# Editing a nanobody against a Bacillota immunity protein

Target, immunity protein 51 of a polymorphic toxin system from Bacillota: MKKVKIYLDYHCFPVWIYNENGELINNDLPKELMEDKEVDNVFVEIQNFYDGLFIDNSIEFKYNGFKSDLDRQRFLKMIEEAINLIKSKLDDSYIIEQKIDI

Starting binder, a 120-residue nanobody (VHH): QVQLVESGGGLVQAGGSLRLSCAASGSISSINNMGWYRQAPGKQRELVAAIASRGGRVYGDFVKGRFTISRGNAKNTVYLQMNSLSVEDTAVYYCAATPSDDDFIEFDYWGQGTQVTVSS

Folding the sequences together gives this model.
């Protein structure tokens, strides 16, 4: 089975596709969902939120974090809802995995 | 039809740096991911680095943090910054790209290659 991995990295779309041999084959939506703007927009929003946790300017680059635990909880809820959405649109040919450490 | 043109290769002393560039032309809407491979005499072609259109990067194990891949704003140019070069990095470096609907590991488009030679 192919794998869809939900994983946060700075300036990266948070969806990563692995083949049946465990090799990374893309950093994008699965082929079946490439034209699905609803799914795309949800994961772009997650990327933008995550990137916003960093300070990145001409002077420094550092992880700044959430302004409150409430904001952290809201972000985790966004991710949970995104995972449920993508699951509802994919068949059993994919294993969906998350590696969120925040 | 897609053409990939490498530049920036040459002779460099061990411990030195080079920056490779690759520009794609032609039907550039037909490519997705870009990357760099290398081949030394008598060895298999091996992945150096690849960058996805949406930001993800992957590096060969031998890179060990010495090289950085980046992509230009128009997404038709890719760069490889190579630091702390050693004699073992001597090879022909090839720019490569995947078709627009294909995966990281299915590079169909290849440049002619640029020679990198590291002297001791």

Numbering is sequential along each chain and follows no antibody scheme. All structures and binding outcomes here are computed predictions, not measurements.

The site centers on target residues L24 to D28, largely a strand. From the binder's CDR2, A52 and G56 meet target N27, while R54 reaches target F13, D28 and D40. From CDR3, D101 and D102 engage target K31, and D103, F104 and I105 gather around target I25. Each design edits the template, meaning the best binder so far.

## Design 1: V58W

Honestly, the V58W mutant looks like an improvement in predicted binding. V58, in CDR2, has no lasting contact with the target. Tryptophan lies against target L24, I25 and N26 and hydrogen-bonds to the L24 backbone. Its reach and ring NH appear to outweigh some losses in CDR3, including the backbone bond from F104 to target I25. V58W enters the template.

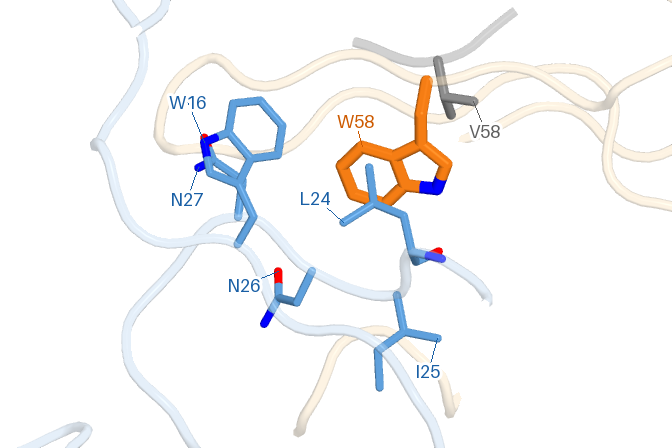
V58W near target W16, L24, I25, N26 and N27, with the old side chain gray, the new one orange and target residues blue. In every panel, a dashed line is a polar contact in that particular model; a bond that most other predictions lack is treated as absent in the text.

## Design 2: R54M

Note: R54M is expected to weaken the complex greatly. R54 forms salt bridges with target D28 and D40, rests against F13 and D28, and shares a backbone hydrogen bond with F13. The mutant has no reliable modelled placement, probably because neutral methionine cannot pair with the two carboxylates. R54 stays.

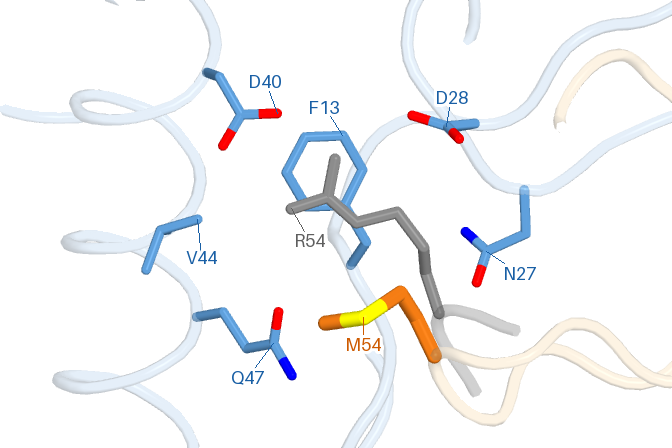
R54M laid onto the template's pose, with target F13, N27, D28, D40, V44 and Q47.

## Design 3: G55N

Mutant G55N; predicted binding sharply diminished. G55, in CDR2, only grazes target H11, C12 and N27, yet with asparagine no convincing complex emerges. There may be no room for a side chain, or the loop may need glycine's backbone freedom. The edit is dropped.

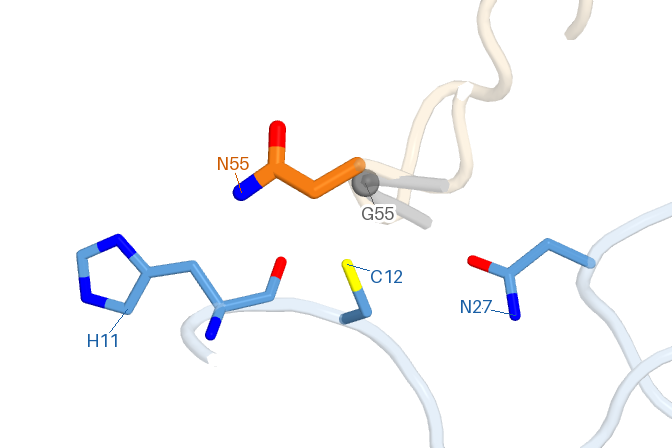
G55N laid onto the template's pose, with target H11, C12 and N27.

## Design 4: N33S

N33S is computed to be unfavorable for binding. N33, in CDR1, hydrogen-bonds to target N26, whereas serine, perhaps too short, finds no lasting partner. The binder shifts: F104 regains target L24, but A52 leaves target N27, and W58 loses its hydrogen bond and its contact with target I25. N33 stays.

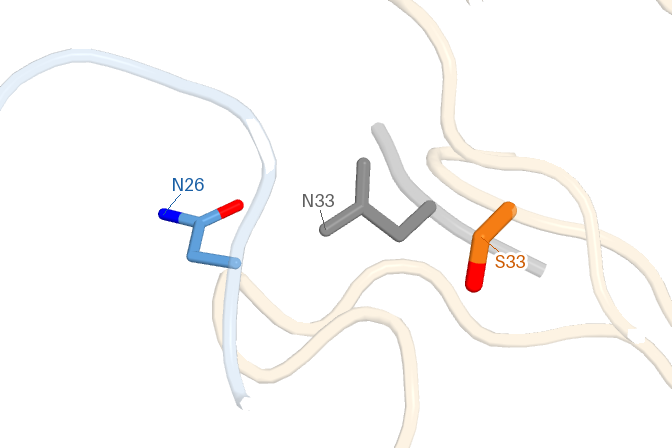
N33S with target N26.

## Design 5: W58M

Following W58M, the binder is predicted to bind more weakly. Tryptophan covers target L24 to N26, but methionine merely brushes L24. Binder N33 and A52 also lose their contacts, although F104 recovers target L24 and its backbone bond to I25. A flexible chain seems a poor substitute for the broad ring, and W58 stays.

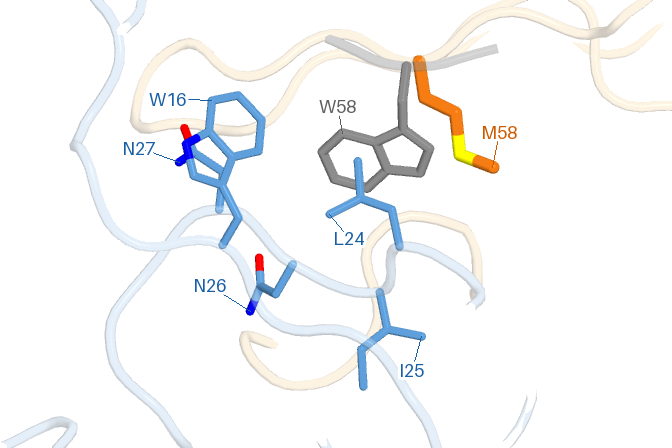
W58M with target W16, L24, I25, N26 and N27.

## Design 6: W58Y

Honestly, W58Y looks like a step backward in the prediction. Tyrosine keeps the contact with target L24 but loses I25, N26 and the hydrogen bond to the L24 backbone. Aromatic character alone appears insufficient to match the indole's size and donor geometry. The template is unchanged.

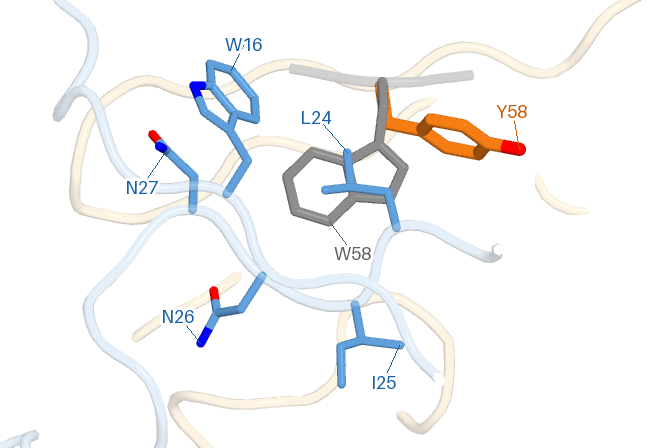
W58Y with target W16, L24, I25, N26 and N27.

## Design 7: I105D

Note: I105D is expected to strengthen the complex. At this CDR3 position, both isoleucine and aspartate sit against target I25, so the contacts do not explain the gain. The template becomes V58W/I105D.

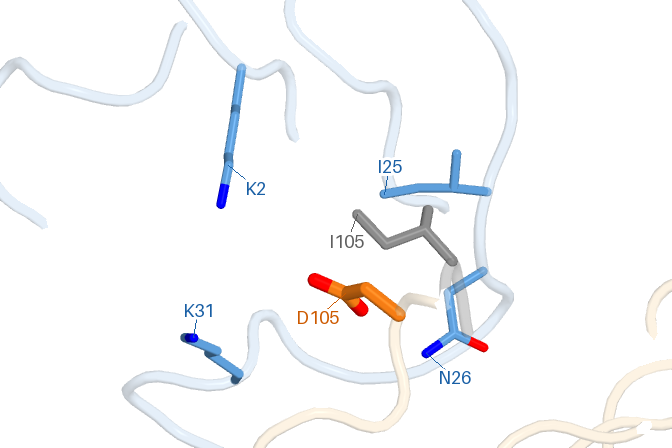
I105D with target K2, I25, N26 and K31.

## Design 8: R57T

Mutant R57T; modelled binding greatly diminished. R57, in CDR2, makes only glancing contact with target W16, but the threonine variant cannot be placed with confidence. Threonine is shorter, branched and uncharged, though so faint a contact does not account for the loss. R57 stays.

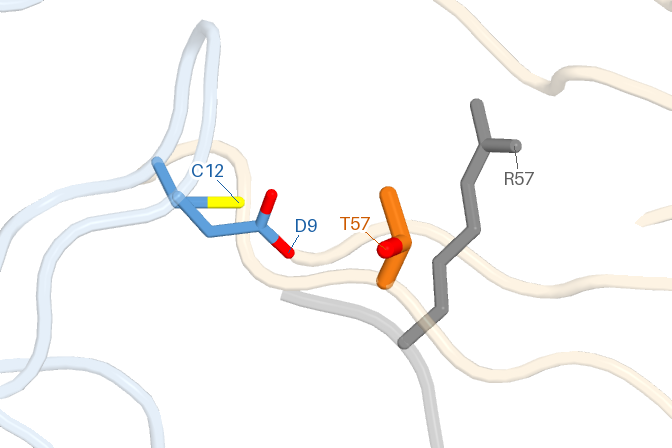
R57T with target D9 and C12.

## Design 9: D105Y

D105Y is predicted to be favorable for binding. Aspartate rests on target I25, while tyrosine rests on L24, and the binder repositions. R57 gains a salt bridge to target D9 and a hydrogen bond to the target Y10 backbone. Binder N32 replaces N33 as the partner of target N26, and W58 gives up target L24.

The benefit may come from this wider rearrangement as much as from the ring meeting a leucine. Y105 joins W58 in the template.

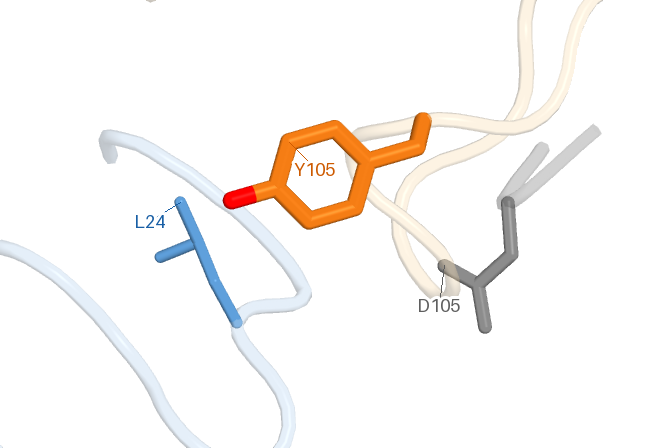
D105Y with target L24, the old binder laid onto the new pose.

## Design 10: F104I

Following F104I, the binder is expected to bind far more weakly. F104, in CDR3, nestles against target W16, L24, I25 and N26, with backbone hydrogen bonds to L24 and I25. Isoleucine holds none of these, suggesting that the flat ring seats the loop. The binder shifts, losing the N32 and R57 bonds and recovering the earlier N33 and W58 contacts. F104 stays.

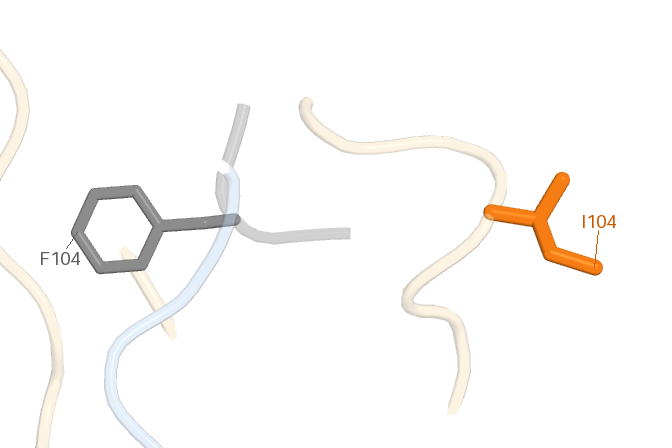
F104I, the old binder laid onto the new pose, with no target residue close enough to draw.

## Design 11: D101S

Honestly, D101S looks like a large step backward in predicted binding. D101, in CDR3, forms a salt bridge with target K31 in this template. Serine instead hydrogen-bonds to the target N26 backbone and touches M34. Other contacts appear too, but the binder's N32 and R57 bonds disappear. The neutral contacts apparently cannot replace the lost charge pairs, and D101 stays.

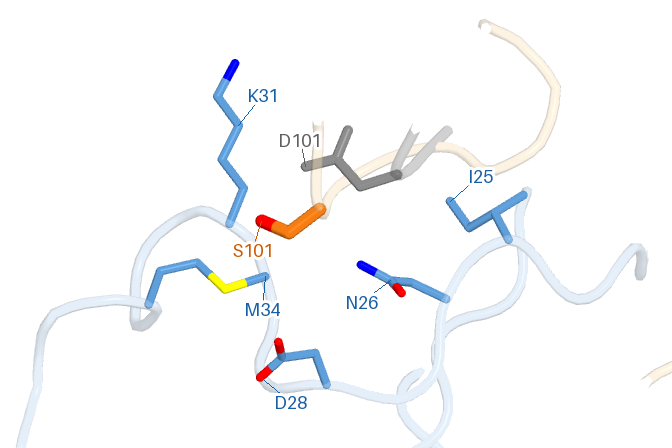
D101S with target I25, N26, D28, K31 and M34.

## Design 12: G55I

Note: G55I is expected to weaken the complex severely. Glycine skims target H11, C12 and N27, and isoleucine leaves no trustworthy placement. With polar and hydrophobic replacements both faring badly, space or backbone shape is a likelier constraint than polarity. G55 stays.

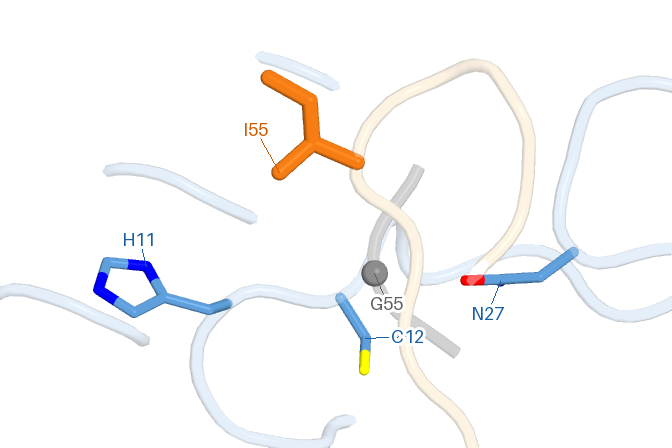
G55I with target H11, C12 and N27.

## Design 13: D101G

Mutant D101G; computed binding greatly diminished. The salt bridge to target K31 goes, and glycine makes no stable contact. The binder moves, trading the N32 and R57 bonds for the earlier N33 and W58 contacts. Together with D101S, this points to a need for the carboxylate. The edit is dropped.

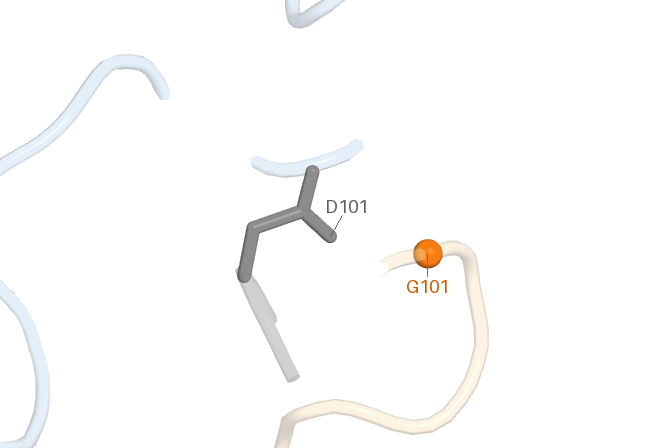
D101G, the old binder laid onto the new pose, with no target residue near enough to show.

## Design 14: D103I

D103I is predicted to be strongly unfavorable for binding. D103, in CDR3, hardly reaches target L24 and I25. Isoleucine settles against I25, and binder D101 gains a backbone hydrogen bond to target N26. However, binder N32 and A52 lose their contacts, and R57 loses its salt bridge. The local gain seems to come at the expense of CDR1 and CDR2. D103 stays.

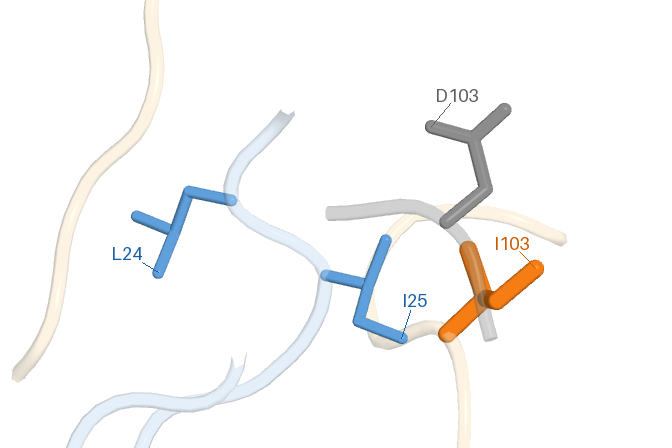
D103I with target L24 and I25.

## Design 15: F104L

Following F104L, modelled binding is much weaker. Leucine retains target I25 and N26 but loses W16, L24 and both backbone hydrogen bonds. The binder again shifts to the earlier N33 and W58 contacts, losing the N32 and R57 bonds. Hydrophobicity alone seems inadequate, and the template keeps F104.

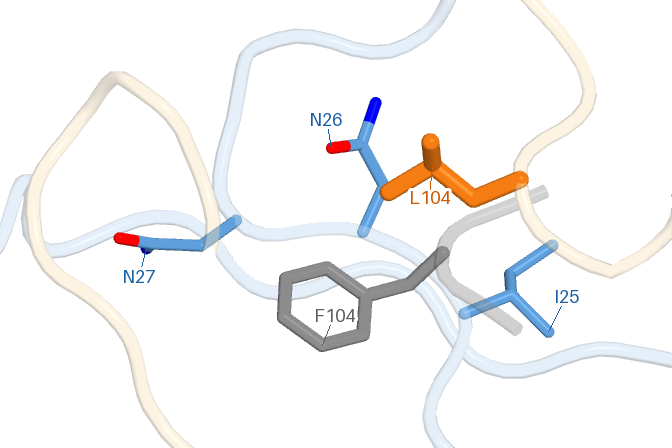
F104L with target I25, N26 and N27, the old binder laid onto the new pose.

## Design 16: F104M

Honestly, F104M looks like a step backward in computed binding. Methionine keeps none of phenylalanine's hold on target W16 and L24 to N26, and the binder shifts with the same exchange of contacts. The penalty is smaller than with isoleucine or leucine, a difference the contacts leave unexplained. F104 stays.

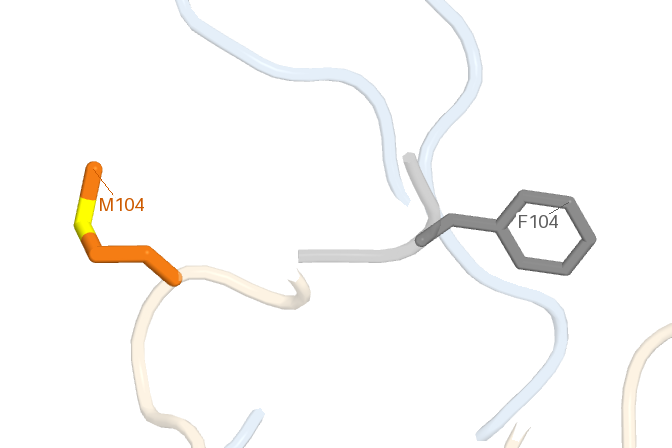
F104M, the old binder laid onto the new pose, with no target residue within drawing range.

## Design 17: R57N

Note: R57N is expected to weaken the complex greatly. Arginine bonds to target D9 and the Y10 backbone, while asparagine only grazes target W16. CDR3 also loosens: F104 loses target W16 and its backbone bond to L24, and Y105 leaves target L24. As with R57T, length and positive charge probably matter. R57 stays.

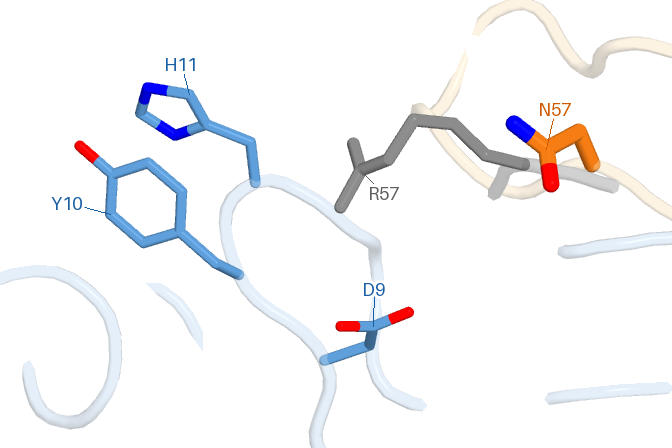
R57N with target D9, Y10 and H11.

## The final template: V58W/I105Y

The best binder is design 9, which carries V58W/I105Y, with position 105 reached by way of aspartate. It is predicted to bind far better than the starting nanobody, and its interface is modelled with confidence.

Final sequence: QVQLVESGGGLVQAGGSLRLSCAASGSISSINNMGWYRQAPGKQRELVAAIASRGGRWYGDFVKGRFTISRGNAKNTVYLQMNSLSVEDTAVYYCAATPSDDDFYEFDYWGQGTQVTVSS

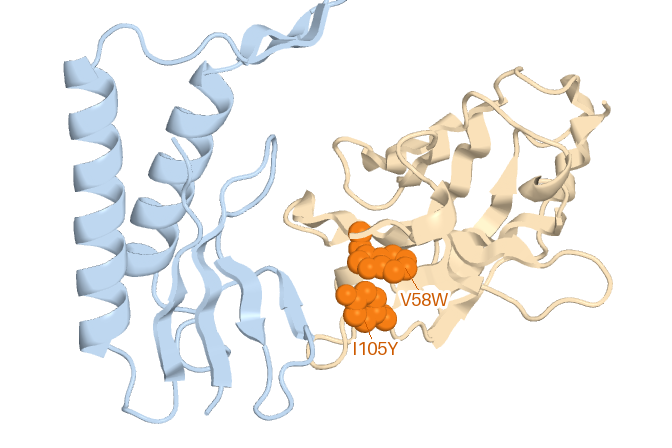
The whole final complex, with the target pale blue, the binder pale orange and the V58W/I105Y side chains as orange spheres.

## What this target wants

The predictions favor aromatic side chains along target L24 to N26. Binder F104 is central, combining ring packing with backbone hydrogen bonds. Tryptophan is the best residue tried at binder position 58, and tyrosine the best at 105.

Around that patch, they favor complementary charges: binder R54 for target D28 and D40, binder R57 for target D9, and binder D101 for target K31. Binder N32 hydrogen-bonds to target N26, and the small A52 and G56 meet target N27.

In the binder, the predictions argue against neutralizing those charges, adding a side chain at G55, replacing the F104 ring with an aliphatic chain, shortening N33 to serine, or putting isoleucine at 103. Positions 55 and 103 make little direct contact, so a lightly engaged residue should not be assumed free to change.